Designing a helical minibinder against ABI gene family member 3-like

The starting design is a 75-residue minibinder whose two helices lie along a helical surface of ABI gene family member 3-like, a protein from bony vertebrates. All structures here are computed, and every verdict on binding comes from assessing those models, not from measurement.

Target sequence: MAELQQLQEFEIPTGREALLGNHRALLRVADYCEDNYAKATDKRKALEETMAFTTQALASVAYQVGNLAGHTLRMLDLQGAALRQVEARVSTLGQVRGWEGVLC

Starting binder: SEELRELIDIVFDIVDAVKKLVRIAYRRFSEFIEENDDDSDDSDFGDKAYEFLQRLWSMVNDLRSEVQSLRDRLE

In silico complex, binder last:
């Protein structure tokens, strides 16, 4: 798990290109799976291979979605922090009308 | 941001490629079952493969919904 994440994190700085490459690789796997069944002597083994590749692809994409969800969560947290700072500053500015209260 | 939204769109394409793989597996499964009549050695395999493919199809659709949810949160 951690070792797989380390390899994926190495690709994060080029994230767009890595995702495009993954998409192209999956399309090539799909072409292979279309072709391998027709050519196979052992049809059951070819089907099992297709199911195995599909499982690996699904697991890989689920990992990528998880990473993407993490980036999305981080962005939302940063926006929330910025909004809380605005709220706090406006609240402080609103206490200017407390001039009469200071005279107490 | 536009950069994160672009990545989400590429992930949609990747998920759709996985859906294509699931459809290929379903088609090959159907062909395998028809070609291998009532072979008793293959009946247990057929049941397990069908359930597995149904699970994969459900999972990929769930994953697509999660990606859509991420996209909606950025709009």
């Amino acid at each position: 798990m951690a070792e797989l994440q380390q390899l994926q994190e190495f690709e994060i700085p080029t994230g767009r290109e890595a995702l495009l490459g993954n998409h192209r690789a999956l399309l090539r796997v799909a072409d292979y799976c279309e072709d391998n069944y027709a050519k196979a002597t052992d049809k059951r083994k070819a089907l099992e291979e297709t199911m195995a590749f599909t499982t690996q692809a699904l697991a890989s994409v689920a990992y990528q979605v998880g990473n993407l969800a993490g980036h999305t969560l981080r962005m939302l947290d940063l926006q929330g922090a910025a909004l809380r700072q605005v709220e706090a500053r406006v609240s402080t500015l609103g206490q200017v009308r407390g001039w009469e209260g200071v005279l107490c | 941001s536009e950069e994160l939204r672009e990545l989400i769109d590429i992930v949609f394409d990747i998920v759709d490629a996985v859906k294509k793989l699931v459809r290929i597996a379903y088609r090959r499964f159907s062909e395998f079952i028809e070609e291998n009549d009532d072979d008793s050695d293959d009946s247990d395999f057929g049941d397990k493969a069908y359930e597995f493919l149904q699970r994969l199809w459900s999972m990929v659709n769930d994953l697509r919904s999660e990606v859509q949810s991420l996209r909606d949160r950025l709009e």

The binder's first helix runs from target Leu68 and Leu19, past Val61 and Cys33, to Tyr37. Its second helix returns along target Leu47, Met51, Leu58 and Val65. The interface is mostly hydrophobic, with salt bridges to target Arg16, Glu34 and Arg44. Each design below modifies the best design so far and is compared with it. Replacements always refer to the binder.

The first design is Ile10Leu + Ile14Phe + Asp39Ser, and predicted binding is reduced. Leu10 keeps target Leu19 and Leu20 and adds Arg16, Phe14 reaches further to Leu26, Ser60 and Gln64, and loop position 39 stays clear of the target. Binder Asp13 and Lys20 lose contacts, but the cause of the decline is unclear.

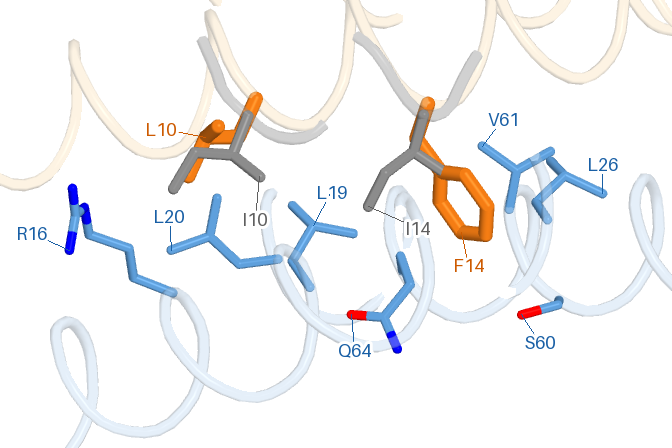
Ile14Phe and Ile10Leu near target Leu19, Leu20 and Val61, with old side chains gray, new ones orange and target residues blue. Throughout, dashed lines are the polar contacts of just the one model drawn; the discussion ignores those that don't recur across predictions.

With Leu56Val + Leu63Thr, predicted binding is essentially unchanged. On the second helix, Val56 keeps target Thr54 and adds Leu58, while Thr63 retains Val61 but gives up Ala62 and Val65. Neither leucine seems essential, though the starting design remains the reference.

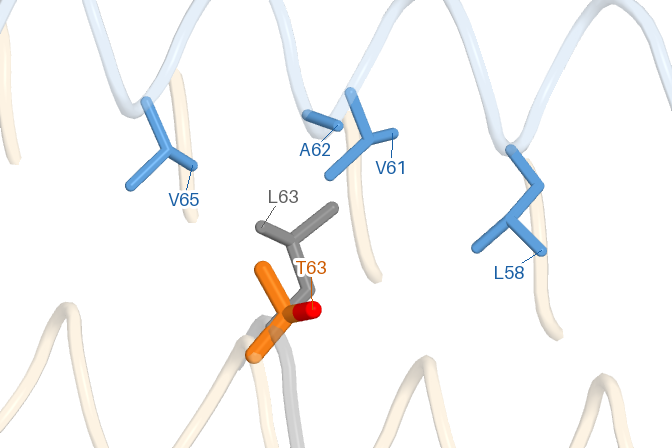
Leu63Thr beside target Val61, Ala62 and Val65.

Ile10Phe + Phe45Asp is predicted to weaken binding greatly. No reliable pose emerges, so only the old contacts can guide us. Phe45 lay against target Leu47, Met51 and Glu48, where a short, negative aspartate is probably a poor substitute. The ring at position 10 could also crowd target Leu19 and Leu20.

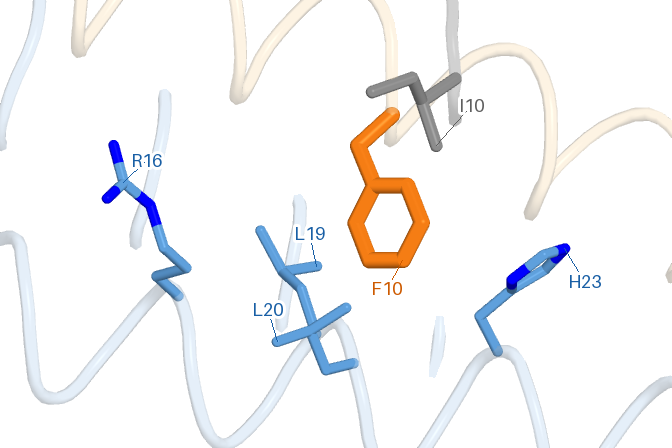
Ile10Phe with target Arg16, Leu19, Leu20 and His23.

For Ser1Asp + Asp41Glu, predicted affinity is far lower, and the binder cannot be placed with confidence. The original residues only graze target Met75 and Arg44, respectively, so their contacts do not explain the result.

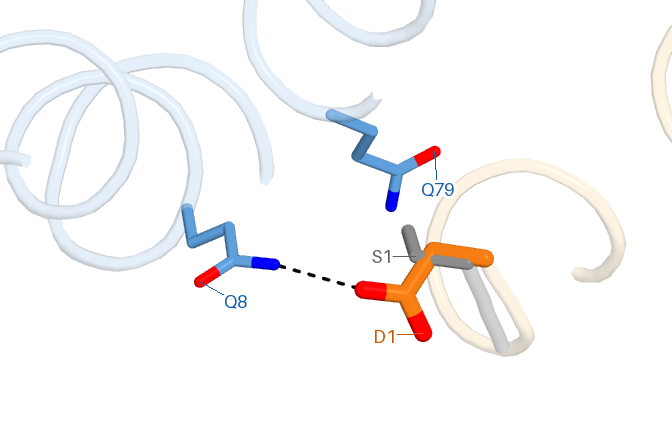
Ser1Asp with target Gln8 and Gln79.

The modelled interaction gets much weaker with Leu4Ile + Leu53Pro. Ile4 trades target His71 for Ile12, while Pro53 loses Met51, as does binder Phe45. Proline lacks the backbone hydrogen that a helix needs for its hydrogen bonds, so a disturbed second helix is a plausible cause.

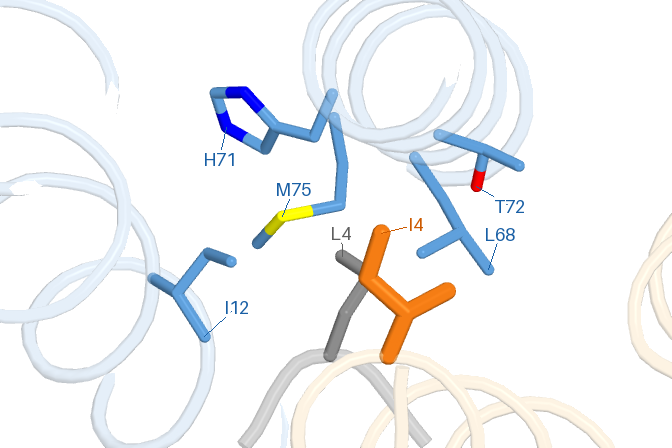
Leu4Ile among target Ile12, His71, Thr72 and Met75.

Ala25Lys + Arg28Leu is expected to reduce affinity sharply. Lys25 extends to target Cys33 and Met51 and hydrogen-bonds to Thr50 and the Leu47 backbone. Leu28 keeps target Tyr37 but loses the arginine's polar links to Glu34. Further along the helix, binder Ile8 and Val11 lose target Leu68, suggesting that a long, charged side chain in alanine's small space may shift the whole helix.

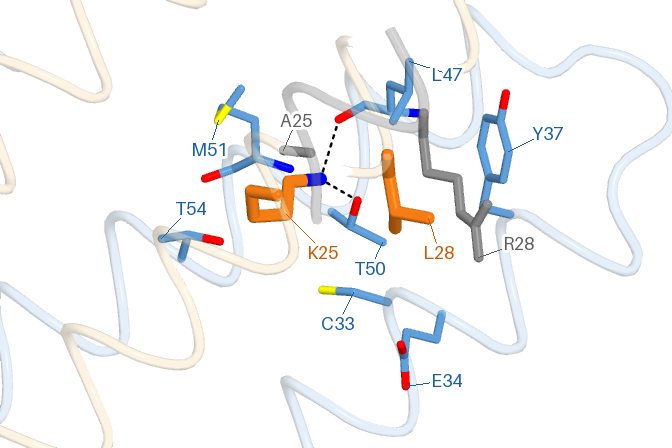
Ala25Lys and Arg28Leu near target Cys33, Glu34, Tyr37 and Thr50.

Next comes Ile14Tyr + Lys20Ala, for which predicted binding is greatly reduced. Tyr14 gains target Asn22, Leu26 and a hydrogen bond to Ser60 but loses His23, and Ala20 no longer reaches Ala30. Burying a hydroxyl may cost more than its hydrogen bond repays, although the lost lysine could also matter.

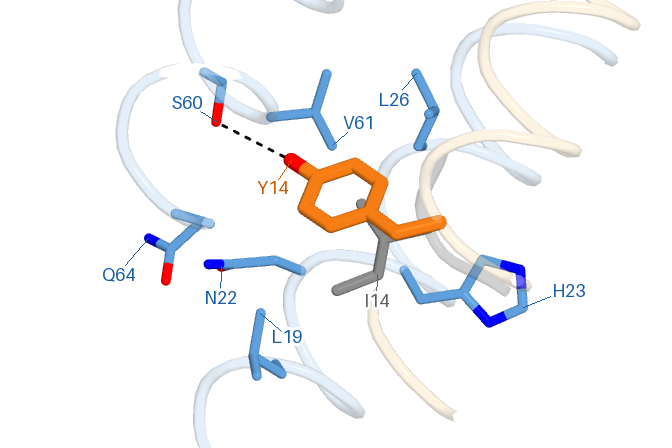
Ile14Tyr among target Leu19, Leu26, Ser60 and Val61.

Ala25Ser + Phe32Tyr + Leu70Arg makes the modelled interaction far weaker, leaving no dependable pose. Ala25 and Phe32 sat near target Leu47, and Leu70 lay against Leu68, Ala69 and Thr72. Each replacement adds polarity near hydrophobic surface, and any of them could be responsible.

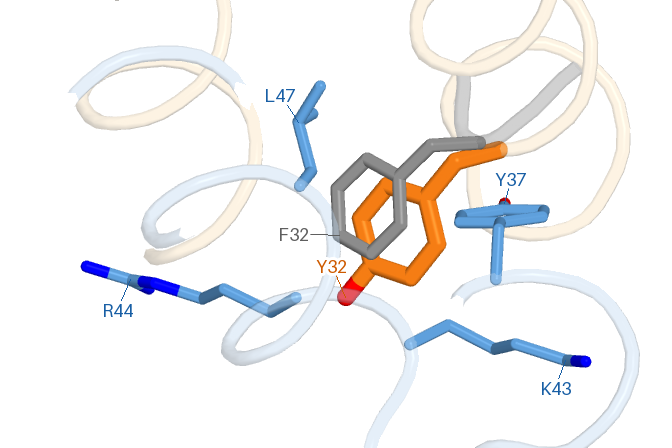
Phe32Tyr, laid onto the earlier design's pose, with target Tyr37, Lys43, Arg44 and Leu47.

With Ile14Phe + Arg28Gln, predicted binding is improved. Phe14 keeps target Leu19 and Val61 and spreads to Asn22, Leu26 and Gln64. Gln28 gives up the Glu34 salt bridge but hydrogen-bonds to target Thr50 and the Cys33 backbone while staying against Tyr37. An amide can both donate and accept hydrogen bonds, which seems to suit this site. Phe14 also appeared in the first design, so its companions evidently matter. Both replacements are carried forward.

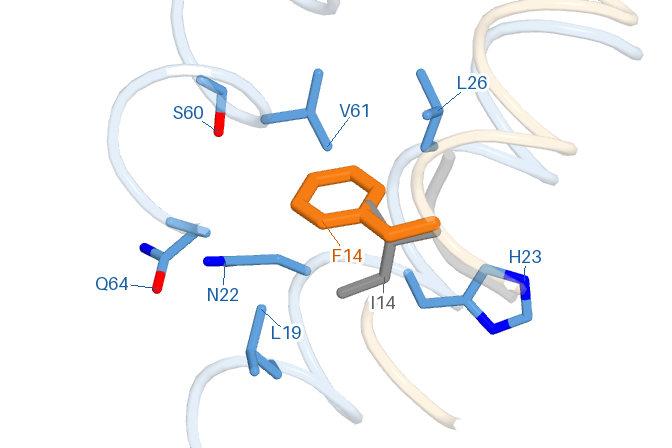
Ile14Phe among target Leu19, Asn22, Leu26, Val61 and Gln64.

Leu7His + Leu21Tyr gives a much lower predicted affinity. His7 keeps target Leu68 but loses Arg16 and Leu19. Tyr21 reaches target Phe53 and Ala57 and hydrogen-bonds to the backbone of Leu26 and Ala30, yet binder Ala17 and Val22 lose contacts. The tyrosine may be too bulky here, or the histidine may cover its hydrophobic patch poorly.

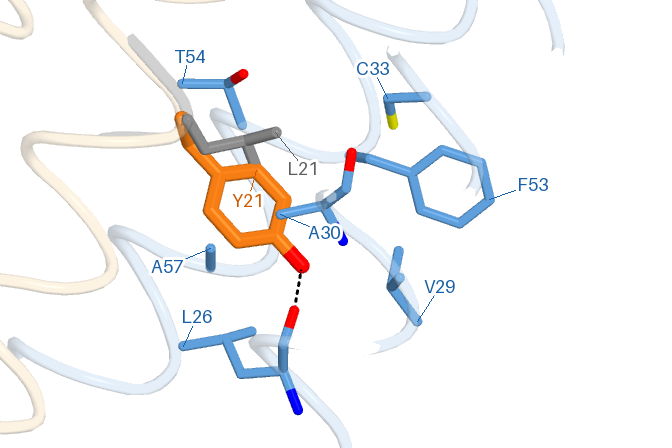
Leu21Tyr among target Leu26, Ala30, Phe53 and Thr54.

Val18Ile + Leu21Asp is predicted to weaken binding severely, and no trustworthy pose results. Isoleucine is a modest change beside target Ala57, Leu58 and Val61. The likelier problem is aspartate, which would bury a charge where leucine met target Ala30, Cys33 and Thr54.

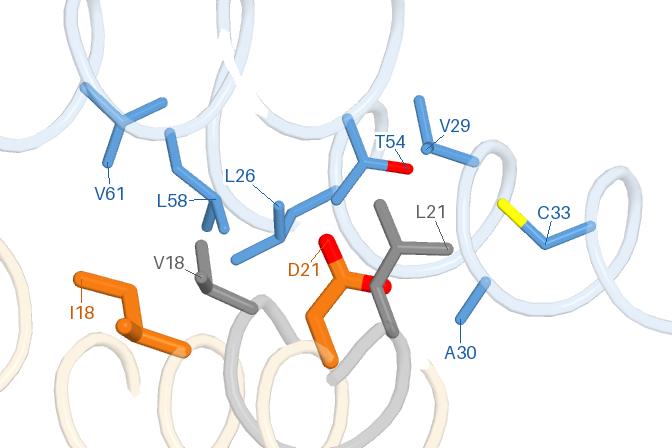
Leu21Asp and Val18Ile near target Ala30, Cys33, Thr54 and Leu58.

Ile10Leu + Val18Leu + Leu63Asn is expected to enhance affinity. Leu10 and Leu18 touch the same target residues as their predecessors, while Asn63 keeps only Val61. Binder Phe14 gains target Ser60, and Ala17 gains Leu27. Leucine favors helices more than isoleucine or valine does and may fit more snugly, but the contacts single out no cause. This becomes the best design so far.

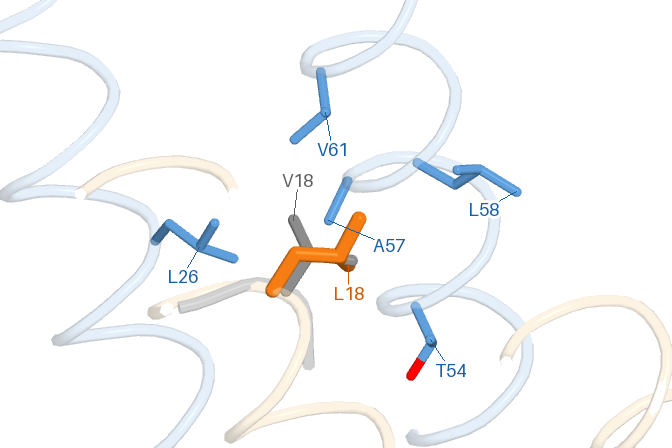
Val18Leu beside target Ala57, Leu58 and Val61.

The modelled interaction gets weaker with Phe45Tyr + Phe52Ile + Asn63Lys. Tyr45 loses target Met51, Ile52 still touches it, and Lys63 adds Ala62. Thinner coverage of the methionine, whose flexible side chain sits well against aromatic rings, may account for the decline.

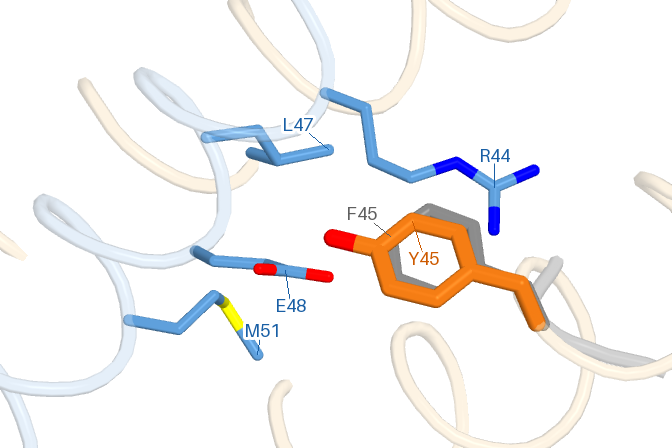
Phe45Tyr with target Arg44, Leu47, Glu48 and Met51.

Leu7Tyr + Leu56Ala is predicted to strengthen binding. Tyr7 keeps target Ile12, Arg16 and Leu68 and adds Gly15, Leu19 and His71. Glycine has no side chain, which probably leaves room for a large ring. Ala56 exchanges target Thr54 for Leu58, and binder Phe52 picks up Thr54. The tyrosine is the more obvious contributor, though it is not tested alone, and both replacements are kept.

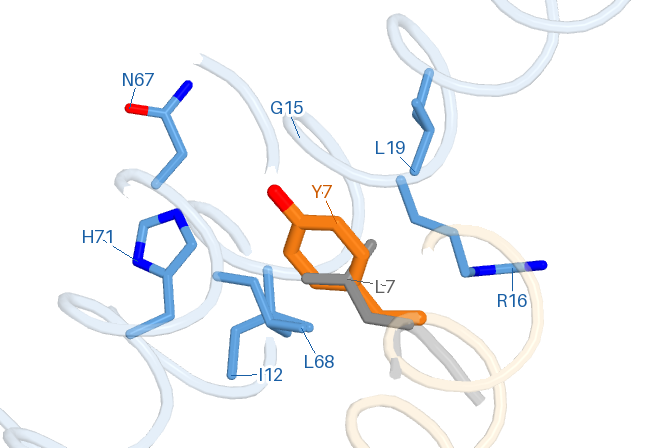
Leu7Tyr among target Ile12, Gly15, Leu19, Leu68 and His71.

For Glu3Ser + Glu6Gly + Ile24Asn, predicted affinity is lower. Position 3 stays marginal to the interface, Gly6 loses the salt bridge to target Arg16, and Asn24 withdraws from Ala30 and only brushes Glu34. These losses, along with glycine's tendency to loosen helices, could explain the result.

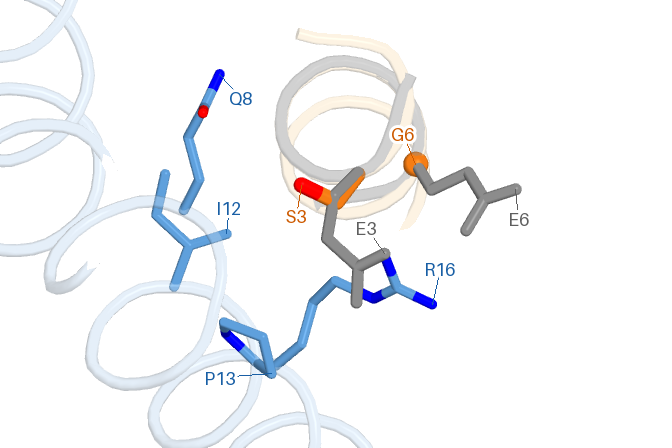
Glu3Ser and Glu6Gly near target Gln8, Ile12, Pro13 and Arg16.

With Ile8Tyr + Phe45Arg + Phe52Val, predicted binding is sharply reduced. Tyr8 keeps target Leu68 and adds a hydrogen bond to Thr72. However, Arg45 abandons target Leu47 and Met51 and puts a positive charge near Arg44, while Val52 loses steady contact altogether. Repulsion and uncovered hydrophobic surface probably both contribute.

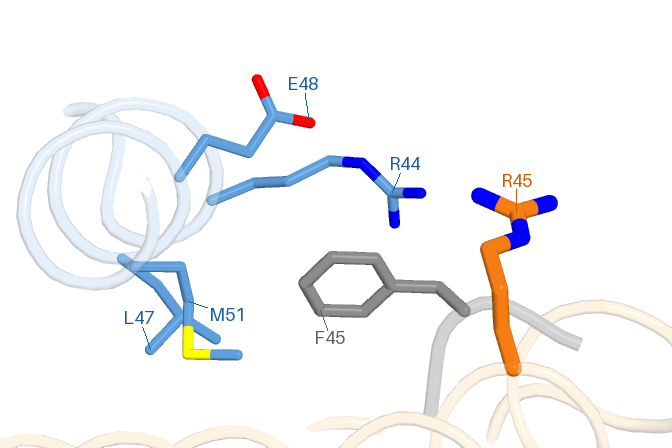
Phe45Arg with target Arg44, Leu47, Glu48 and Met51.

Glu6Met + Phe14Ala is expected to reduce affinity. Met6 touches target Arg16 but cannot form a salt bridge, and Ala14 hardly reaches Leu19, Leu26 and Val61. The change probably leaves an empty space where the ring was, though the lost charge pair may share the blame.

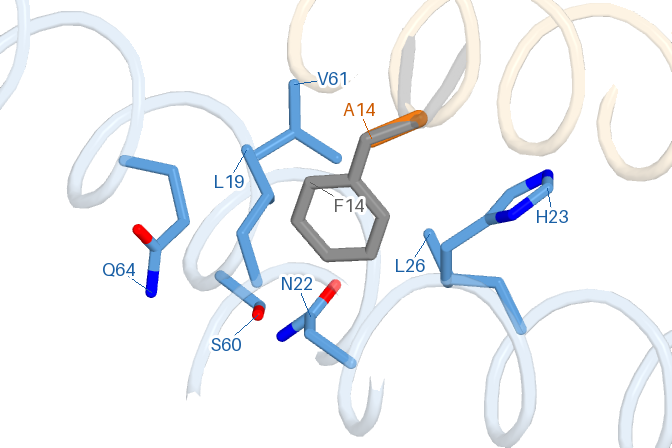
Phe14Ala among target Leu19, His23, Leu26 and Val61.

The best design overall carries Leu7Tyr + Ile10Leu + Ile14Phe + Val18Leu + Arg28Gln + Leu56Ala + Leu63Asn. Its predicted binding is greatly improved over the start, and its interface is modelled with confidence.

Final binder: SEELREYIDLVFDFVDALKKLVRIAYRQFSEFIEENDDDSDDSDFGDKAYEFLQRAWSMVNDNRSEVQSLRDRLE

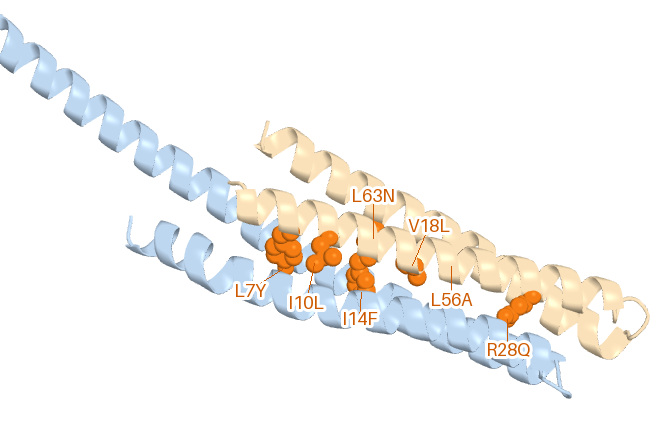
The whole final complex, with the target pale blue, the binder pale orange and side chains that differ from the start as orange spheres.

For this target, the predictions favor a continuous hydrophobic face on the binder's first helix: tyrosine at 7 beside target Gly15 and Leu68, phenylalanine at 14 between Leu19 and Val61, and leucines at 10, 18 and 21. They favor glutamine at 28 to hydrogen-bond with target Thr50, and retaining the glutamate at 6 opposite Arg16. Phenylalanines at 32, 45 and 52 cover the region around target Leu47 and Met51, while positions 56 and 63 accept smaller or more polar residues.

The predictions disfavor charge at binder positions 21 and 45, larger or polar residues at 25, proline within the second helix, and shrinking the interface's aromatic rings. Because replacements are always tested in groups, these preferences are inferences. Several designs that gain hydrogen bonds still have much lower predicted affinity, so a new contact appears useful only when the surrounding fit is preserved.